Substitutions in a minibinder against a restriction endonuclease

The target was a restriction endonuclease from Bacillota, possibly a single domain of it.

Target sequence: MSGDYGIDVIARRKGLTIGIQAKRYSDKVPNKAVQEVIAGIAYYKLDQGLVITNNYFTKQAQNQAKGTNVLLWDRDMLQQKLHEMYGNIENY

Starting binder: DFPLLFFLLGGNPEFPGMPDGASKYVLSKNGMSEKDFKKMQKRIRKLVKKKDKKSKKELKKLQDKMIDLMDDYIDLYKKVQKKLKQ

All structures and binding effects here were computed rather than measured.

1. We began with Glu14Trp/Val48Ala. The binder's loop residue Glu14 made a backbone hydrogen bond with target Ile10, while Val48, in helix 3, packed and hydrogen-bonded against target His83. Carrying these substitutions, the binder was predicted to be far weaker than its parent, the starting design. It had no reliable placement on the target, so the contacts offered no explanation.

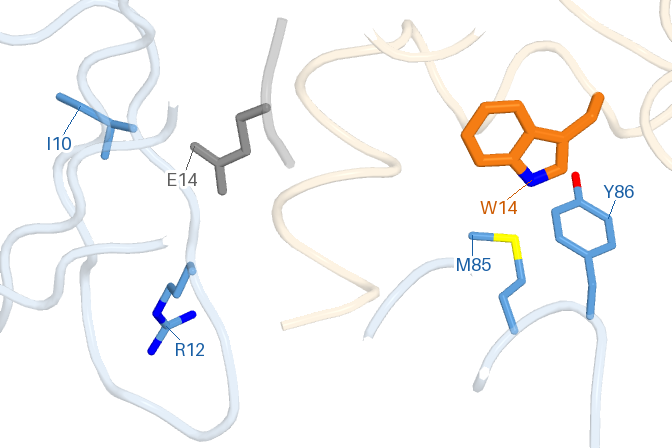
Glu14Trp, laid onto the parent's pose near target Ile10 and Arg12, with the old side chain gray, the new one orange and target residues blue. Dashes in these pictures mark polar contacts in a single prediction; a bond that most other predictions lack is treated as absent in the text.

2. Next came Phe7Leu/Glu14Phe. Phe7, in helix 1, lay against target Lys81, Glu84 and Met85, and Glu14 bonded to target Ile10. Predicted affinity stayed about level, and the parent was kept. Leu7 made no lasting contact, suggesting that the original ring was dispensable. Phe14 retained the hydrogen bond, which needed only its backbone.

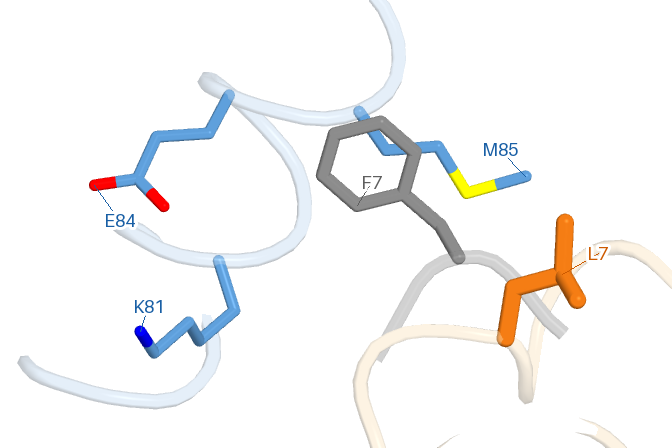
Phe7Leu beside target Lys81, Glu84 and Met85.

3. In Gly11Phe/Ile44Met/Gln63Phe, the loop glycine had no stable contact, Ile44 in helix 3 touched target Tyr86, and Gln63 in helix 4 met target Gln79 and Leu82. Upon substitution, the complex was predicted to form far more readily, and this variant became the parent. Phe11 settled against target Ala11, Arg13, Ile18, Ile20, Leu50 and Trp73. Met44 stayed on Tyr86, while Phe63 gave up a hydrogen bond to Gln79 but reached His83. Burying more nonpolar surface probably helped, though this variant alone could not apportion the credit.

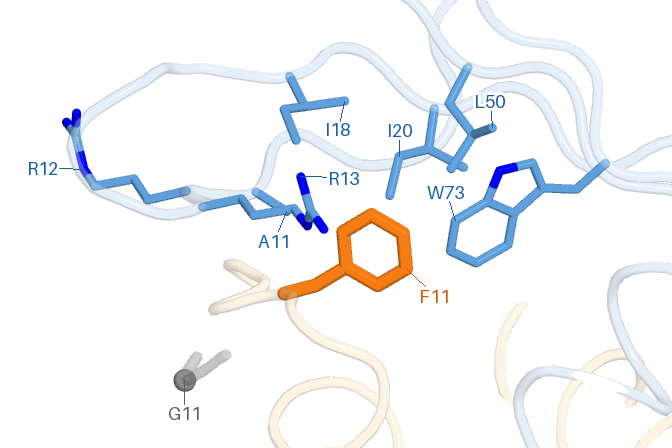
Gly11Phe, with the old binder laid onto the new pose, among target Ala11, Arg13, Ile18, Ile20, Leu50 and Trp73.

4. Then we had Val48Ile/Leu59Met/Lys78Ala. Val48 sat against target His83, Tyr86 and Gly87. In helix 4, Leu59 grazed His83 and Lys78 formed a salt bridge with target Asp8. With these changes, the modelled binder held the target far less firmly, and they were dropped. No dependable pose emerged. Alanine cannot form that salt bridge, but its share of the loss was unknown.

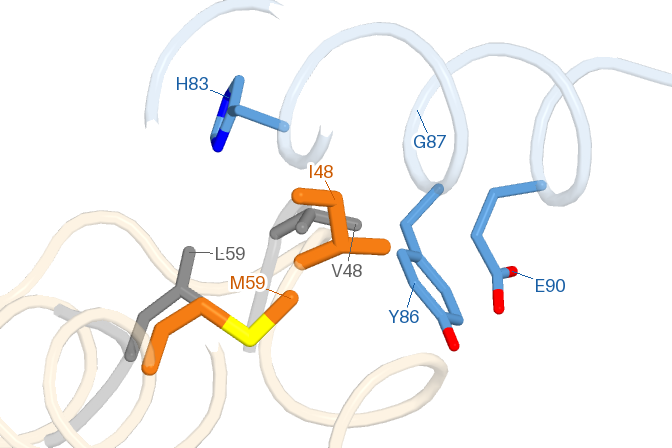
Val48Ile/Leu59Met near target His83, Tyr86, Gly87 and Glu90.

5. Phe63Thr replaced the ring resting on target Gln79, Leu82 and His83. The resulting complex was expected to be far looser than the parent's, so phenylalanine stayed. Of those partners, threonine reached only Leu82. Since nothing else was substituted, this side chain mattered in its own right, probably by spanning the face of the target's helix.

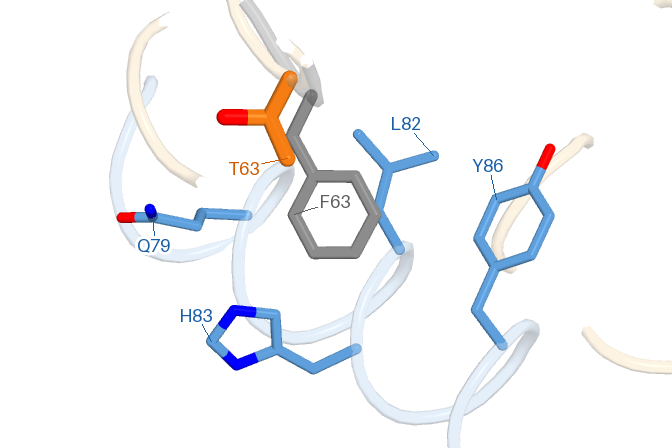
Phe63Thr beside target Gln79, Leu82, His83 and Tyr86.

6. Asn12Leu/Phe63Met/Asp72Ser altered the same ring, the loop asparagine that bonded backbone to backbone with target Arg12, and a helix 4 aspartate paired with target Arg24. Carrying all three, the binder was predicted to be much weaker, and the parent stood. Met63 kept the ring's partners, but Leu12 and Ser72 lost steady contact. The missing polar interactions may have mattered, as may methionine's flexibility.

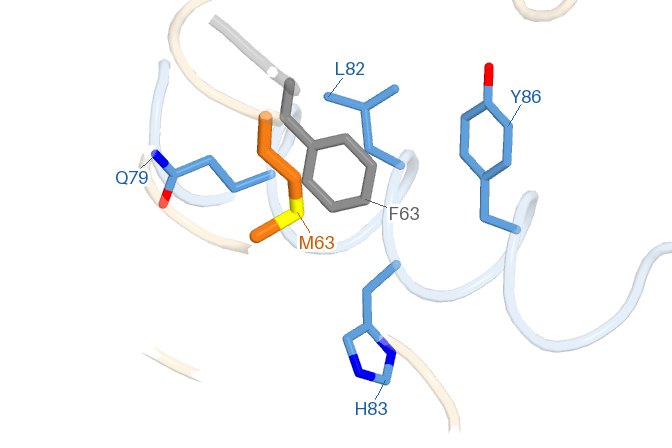
Phe63Met beside target Gln79, Leu82, His83 and Tyr86.

7. We turned to Glu14Asp/Ile74Val. Glu14 had its backbone bond to target Ile10 and a salt bridge with Arg12, while Ile74, in helix 4, packed against target Val9 and Ala22. Computed affinity fell sharply, and the pair was discarded. Asp14 kept only the backbone bond, and Val74 touched Asp8 instead of its nonpolar partners. Both side chains may simply have been too short.

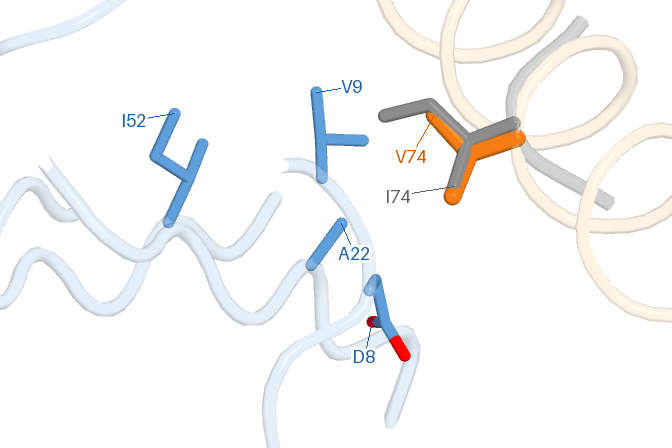
Ile74Val near target Asp8, Val9, Ala22 and Ile52.

8. Phe11Gln changed the loop ring lying among target Ile18, Ile20, Leu50 and Trp73. Upon this substitution, the complex was predicted to form much less readily, so the parent remained. Glutamine found no stable partner, the binder shifted, and its Asn12 lost the backbone bond to target Arg12. A polar amide apparently could not anchor the loop on this greasy patch.

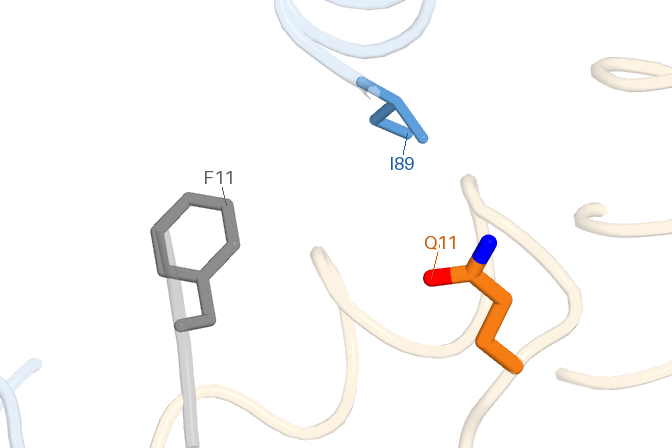
Phe11Gln, with the old binder laid onto the new pose and target Ile89 drawn.

9. Asp64Thr/Tyr77Trp lay within helix 4. Asp64 formed a salt bridge with target Arg75 and a hydrogen bond with Gln79, and Tyr77 brushed target Asp8. With this pair, the binder was expected to hold the target less firmly, and it was set aside. Thr64 kept the Gln79 bond and Trp77 bonded to the backbone of Asp8, which perhaps did not repay the lost charge pair.

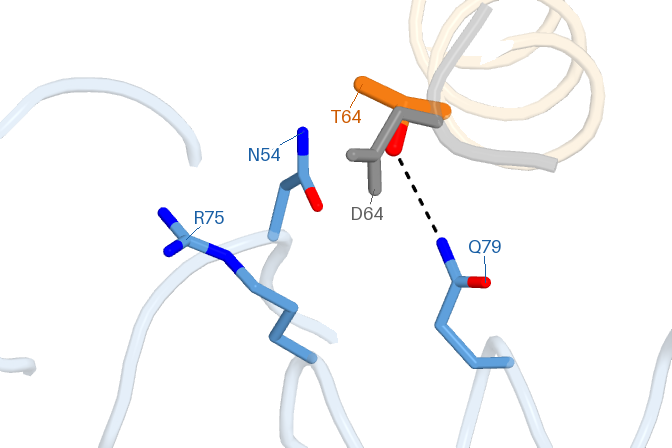
Asp64Thr near target Asn54, Arg75 and Gln79.

10. Leu9Tyr/Gln41Trp/Lys85Arg spanned three helices. Leu9 in helix 1 touched target Lys81 and Leu82, Gln41 in helix 3 hydrogen-bonded to target Tyr86, and Lys85 in helix 4 paired with target Asp4. The predicted complex was far less tight than the parent's, and the variant went no further. Its pose was uncertain, leaving crowding by the larger side chains only a guess.

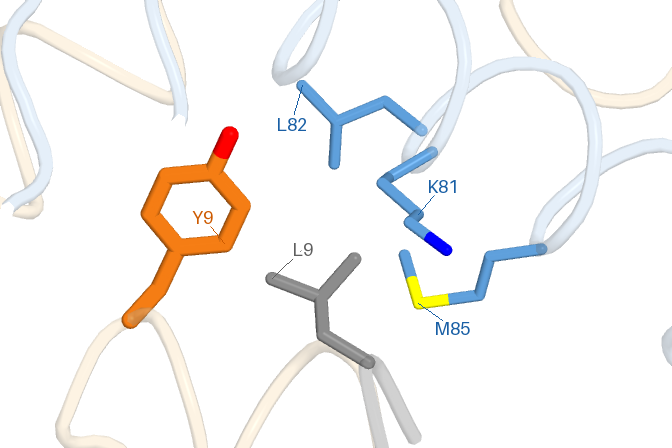
Leu9Tyr, laid onto the parent's pose, beside target Lys81, Leu82 and Met85.

11. Leu5Ile/Glu14Ile/Val48Met followed. Leu5, in helix 1, touched target Met85, Glu14 engaged target Ile10 and Arg12, and Val48 met target His83, Tyr86 and Gly87. Carrying these, the binder was predicted to be far weaker, and nothing was retained. Ile5 only skimmed Leu82, Ile14 lost the salt bridge, and Met48 kept valine's partners. Every replacement of Val48 so far had accompanied a large loss, but never on its own.

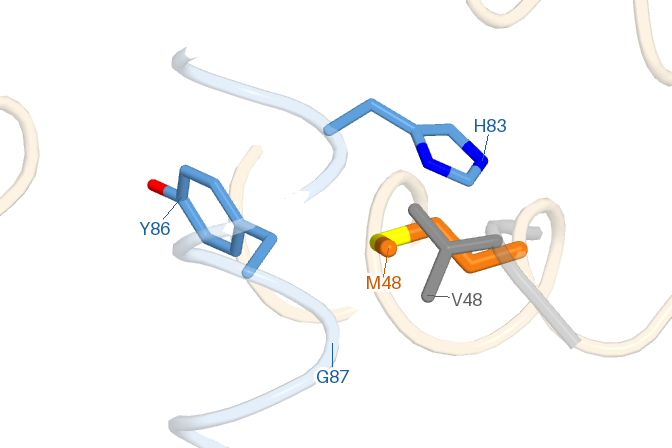
Val48Met against target His83, Tyr86 and Gly87.

12. Asn12Glu/Pro13Ile changed neighbors in the loop. Asn12 bonded to the backbone of target Arg12, and Pro13 lay lightly against target Val9, Ile10 and Ala11. Predicted affinity rose, making this variant the parent. Glu12 preserved the backbone bond and Ile13 packed against Val9 and Ala11, although the binder's Glu14 lost its bond to Ile10. Closer nonpolar packing on the target's strand was a plausible reason, but neither substitution was tried alone.

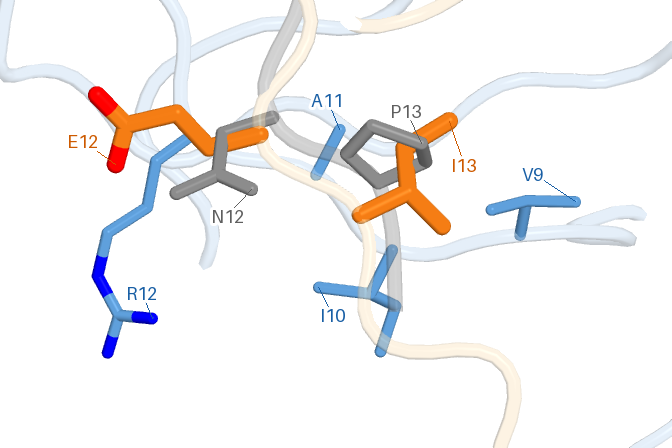
Asn12Glu/Pro13Ile along target Val9, Ile10, Ala11 and Arg12.

13. Asp71Phe replaced a helix 4 aspartate that leaned on target Arg24 without forming a salt bridge. Upon this change, the complex was predicted to form more readily, and the variant became the parent. The ring touched target Ala22, Lys23, Arg24, Ile52, Thr53 and Asn54. It probably filled space that the small, charged aspartate had left unused.

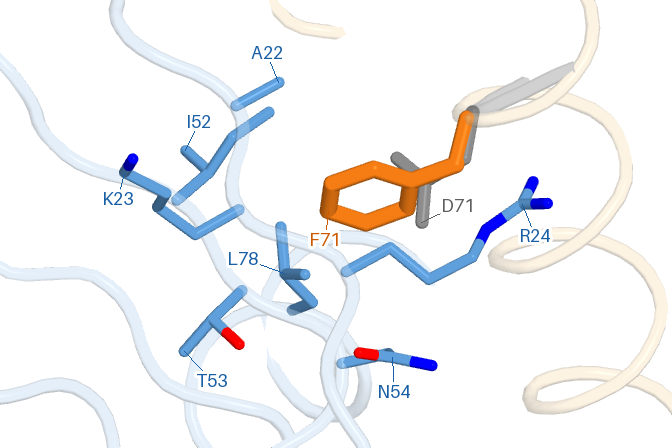
Asp71Phe among target Ala22, Lys23, Arg24, Ile52, Thr53, Asn54 and Leu78.

14. In Arg45Trp/Ile67Ser, the helix 3 arginine lay on target Tyr86, and the helix 4 isoleucine on target Asn54, Leu78 and Leu82. With both replaced, the modelled binder held the target about as firmly, so the parent stayed. Trp45 added Asn91, Ser67 barely reached the leucines, and the binder's Asp68 gained a hydrogen bond to Asn54. Gains and losses may have cancelled, or neither position mattered much.

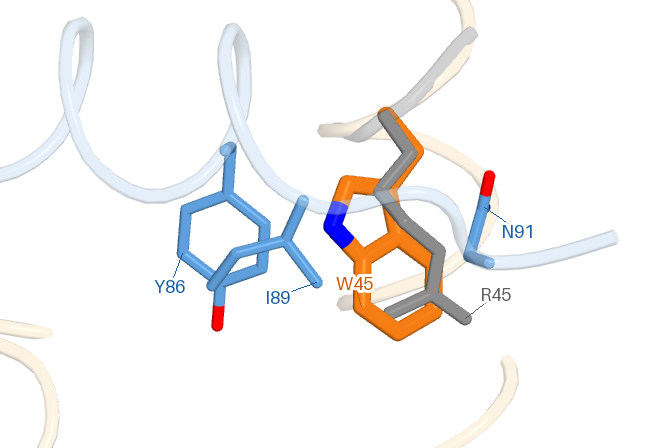
Arg45Trp near target Tyr86, Ile89 and Asn91.

15. Leu59Asn/Ile67Tyr changed that same isoleucine and the leucine grazing target His83. This complex was expected to be much looser than the parent's, and the pair was dropped. Asn59 had no steady partner, while Tyr67 added hydrogen bonds to target Arg75 and Gln79. However, the binder's Leu5, Leu8 and Leu9 all left target Met85. Tyrosine's bulk may have displaced helix 1, or losing Leu59 may have unsettled the binder's fold.

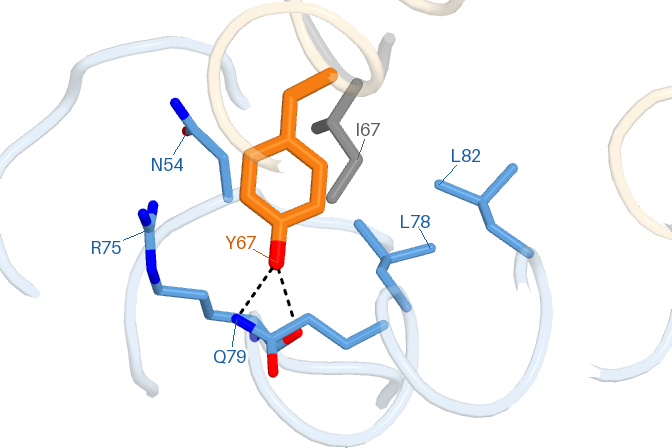
Ile67Tyr among target Asn54, Arg75, Leu78, Gln79 and Leu82.

16. Gly10Trp replaced a loop glycine that just brushed target Arg12 and Arg13. Carrying it, the binder was predicted to bind about as well as the parent, which was kept. Trp10 lay on target Lys81 and Glu84, and the binder's Phe6 gained contacts as Leu8 and Leu9 lost some. The ring seemed to rearrange the packing without improving it.

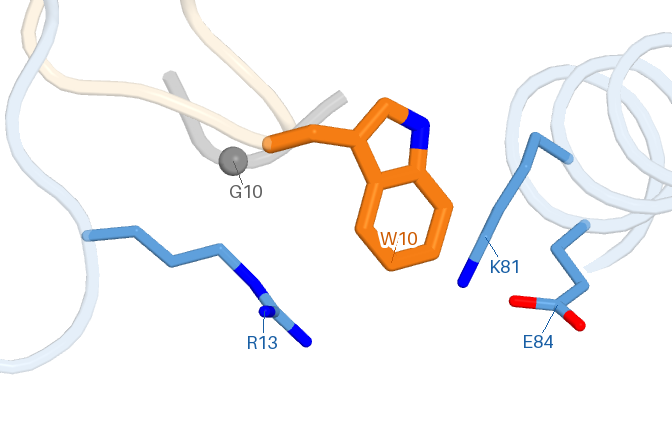
Gly10Trp near target Arg13, Lys81 and Glu84.

The best design was variant 13, carrying Gly11Phe/Asn12Glu/Pro13Ile/Ile44Met/Gln63Phe/Asp71Phe. It had a confidently modelled interface and was predicted to bind far better than the starting design.

Final binder: DFPLLFFLLGFEIEFPGMPDGASKYVLSKNGMSEKDFKKMQKRMRKLVKKKDKKSKKELKKLFDKMIDLMFDYIDLYKKVQKKLKQ

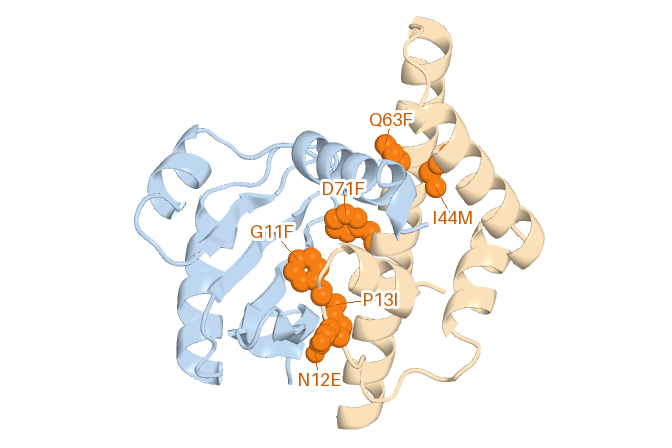
The final complex, with the target pale blue, the binder pale orange and side chains that differ from the start as orange spheres.

So what did this target want? The predictions favored aromatic rings at three binder positions, each supported by a single substitution: Phe11 on the target's Ile18, Ile20, Leu50 and Trp73, Phe63 across its Gln79, Leu82 and His83, and Phe71 beside its Ala22 and Ile52.

With less certainty, they favored nonpolar Ile13 and Ile74 on target Val9, valine at binder position 48, helix 1 leucines on target Met85, and a backbone bond from position 12 to target Arg12. They also leaned toward keeping complementary charges: binder Asp64 with target Arg75, Asp72 with Arg24, and Lys78 with Asp8.

The predictions argued against small or polar replacements for the rings, and against adding bulk merely to make contacts. Tryptophan at binder position 10 brought no predicted gain, and tyrosine at 67 accompanied a large predicted loss despite its new hydrogen bonds.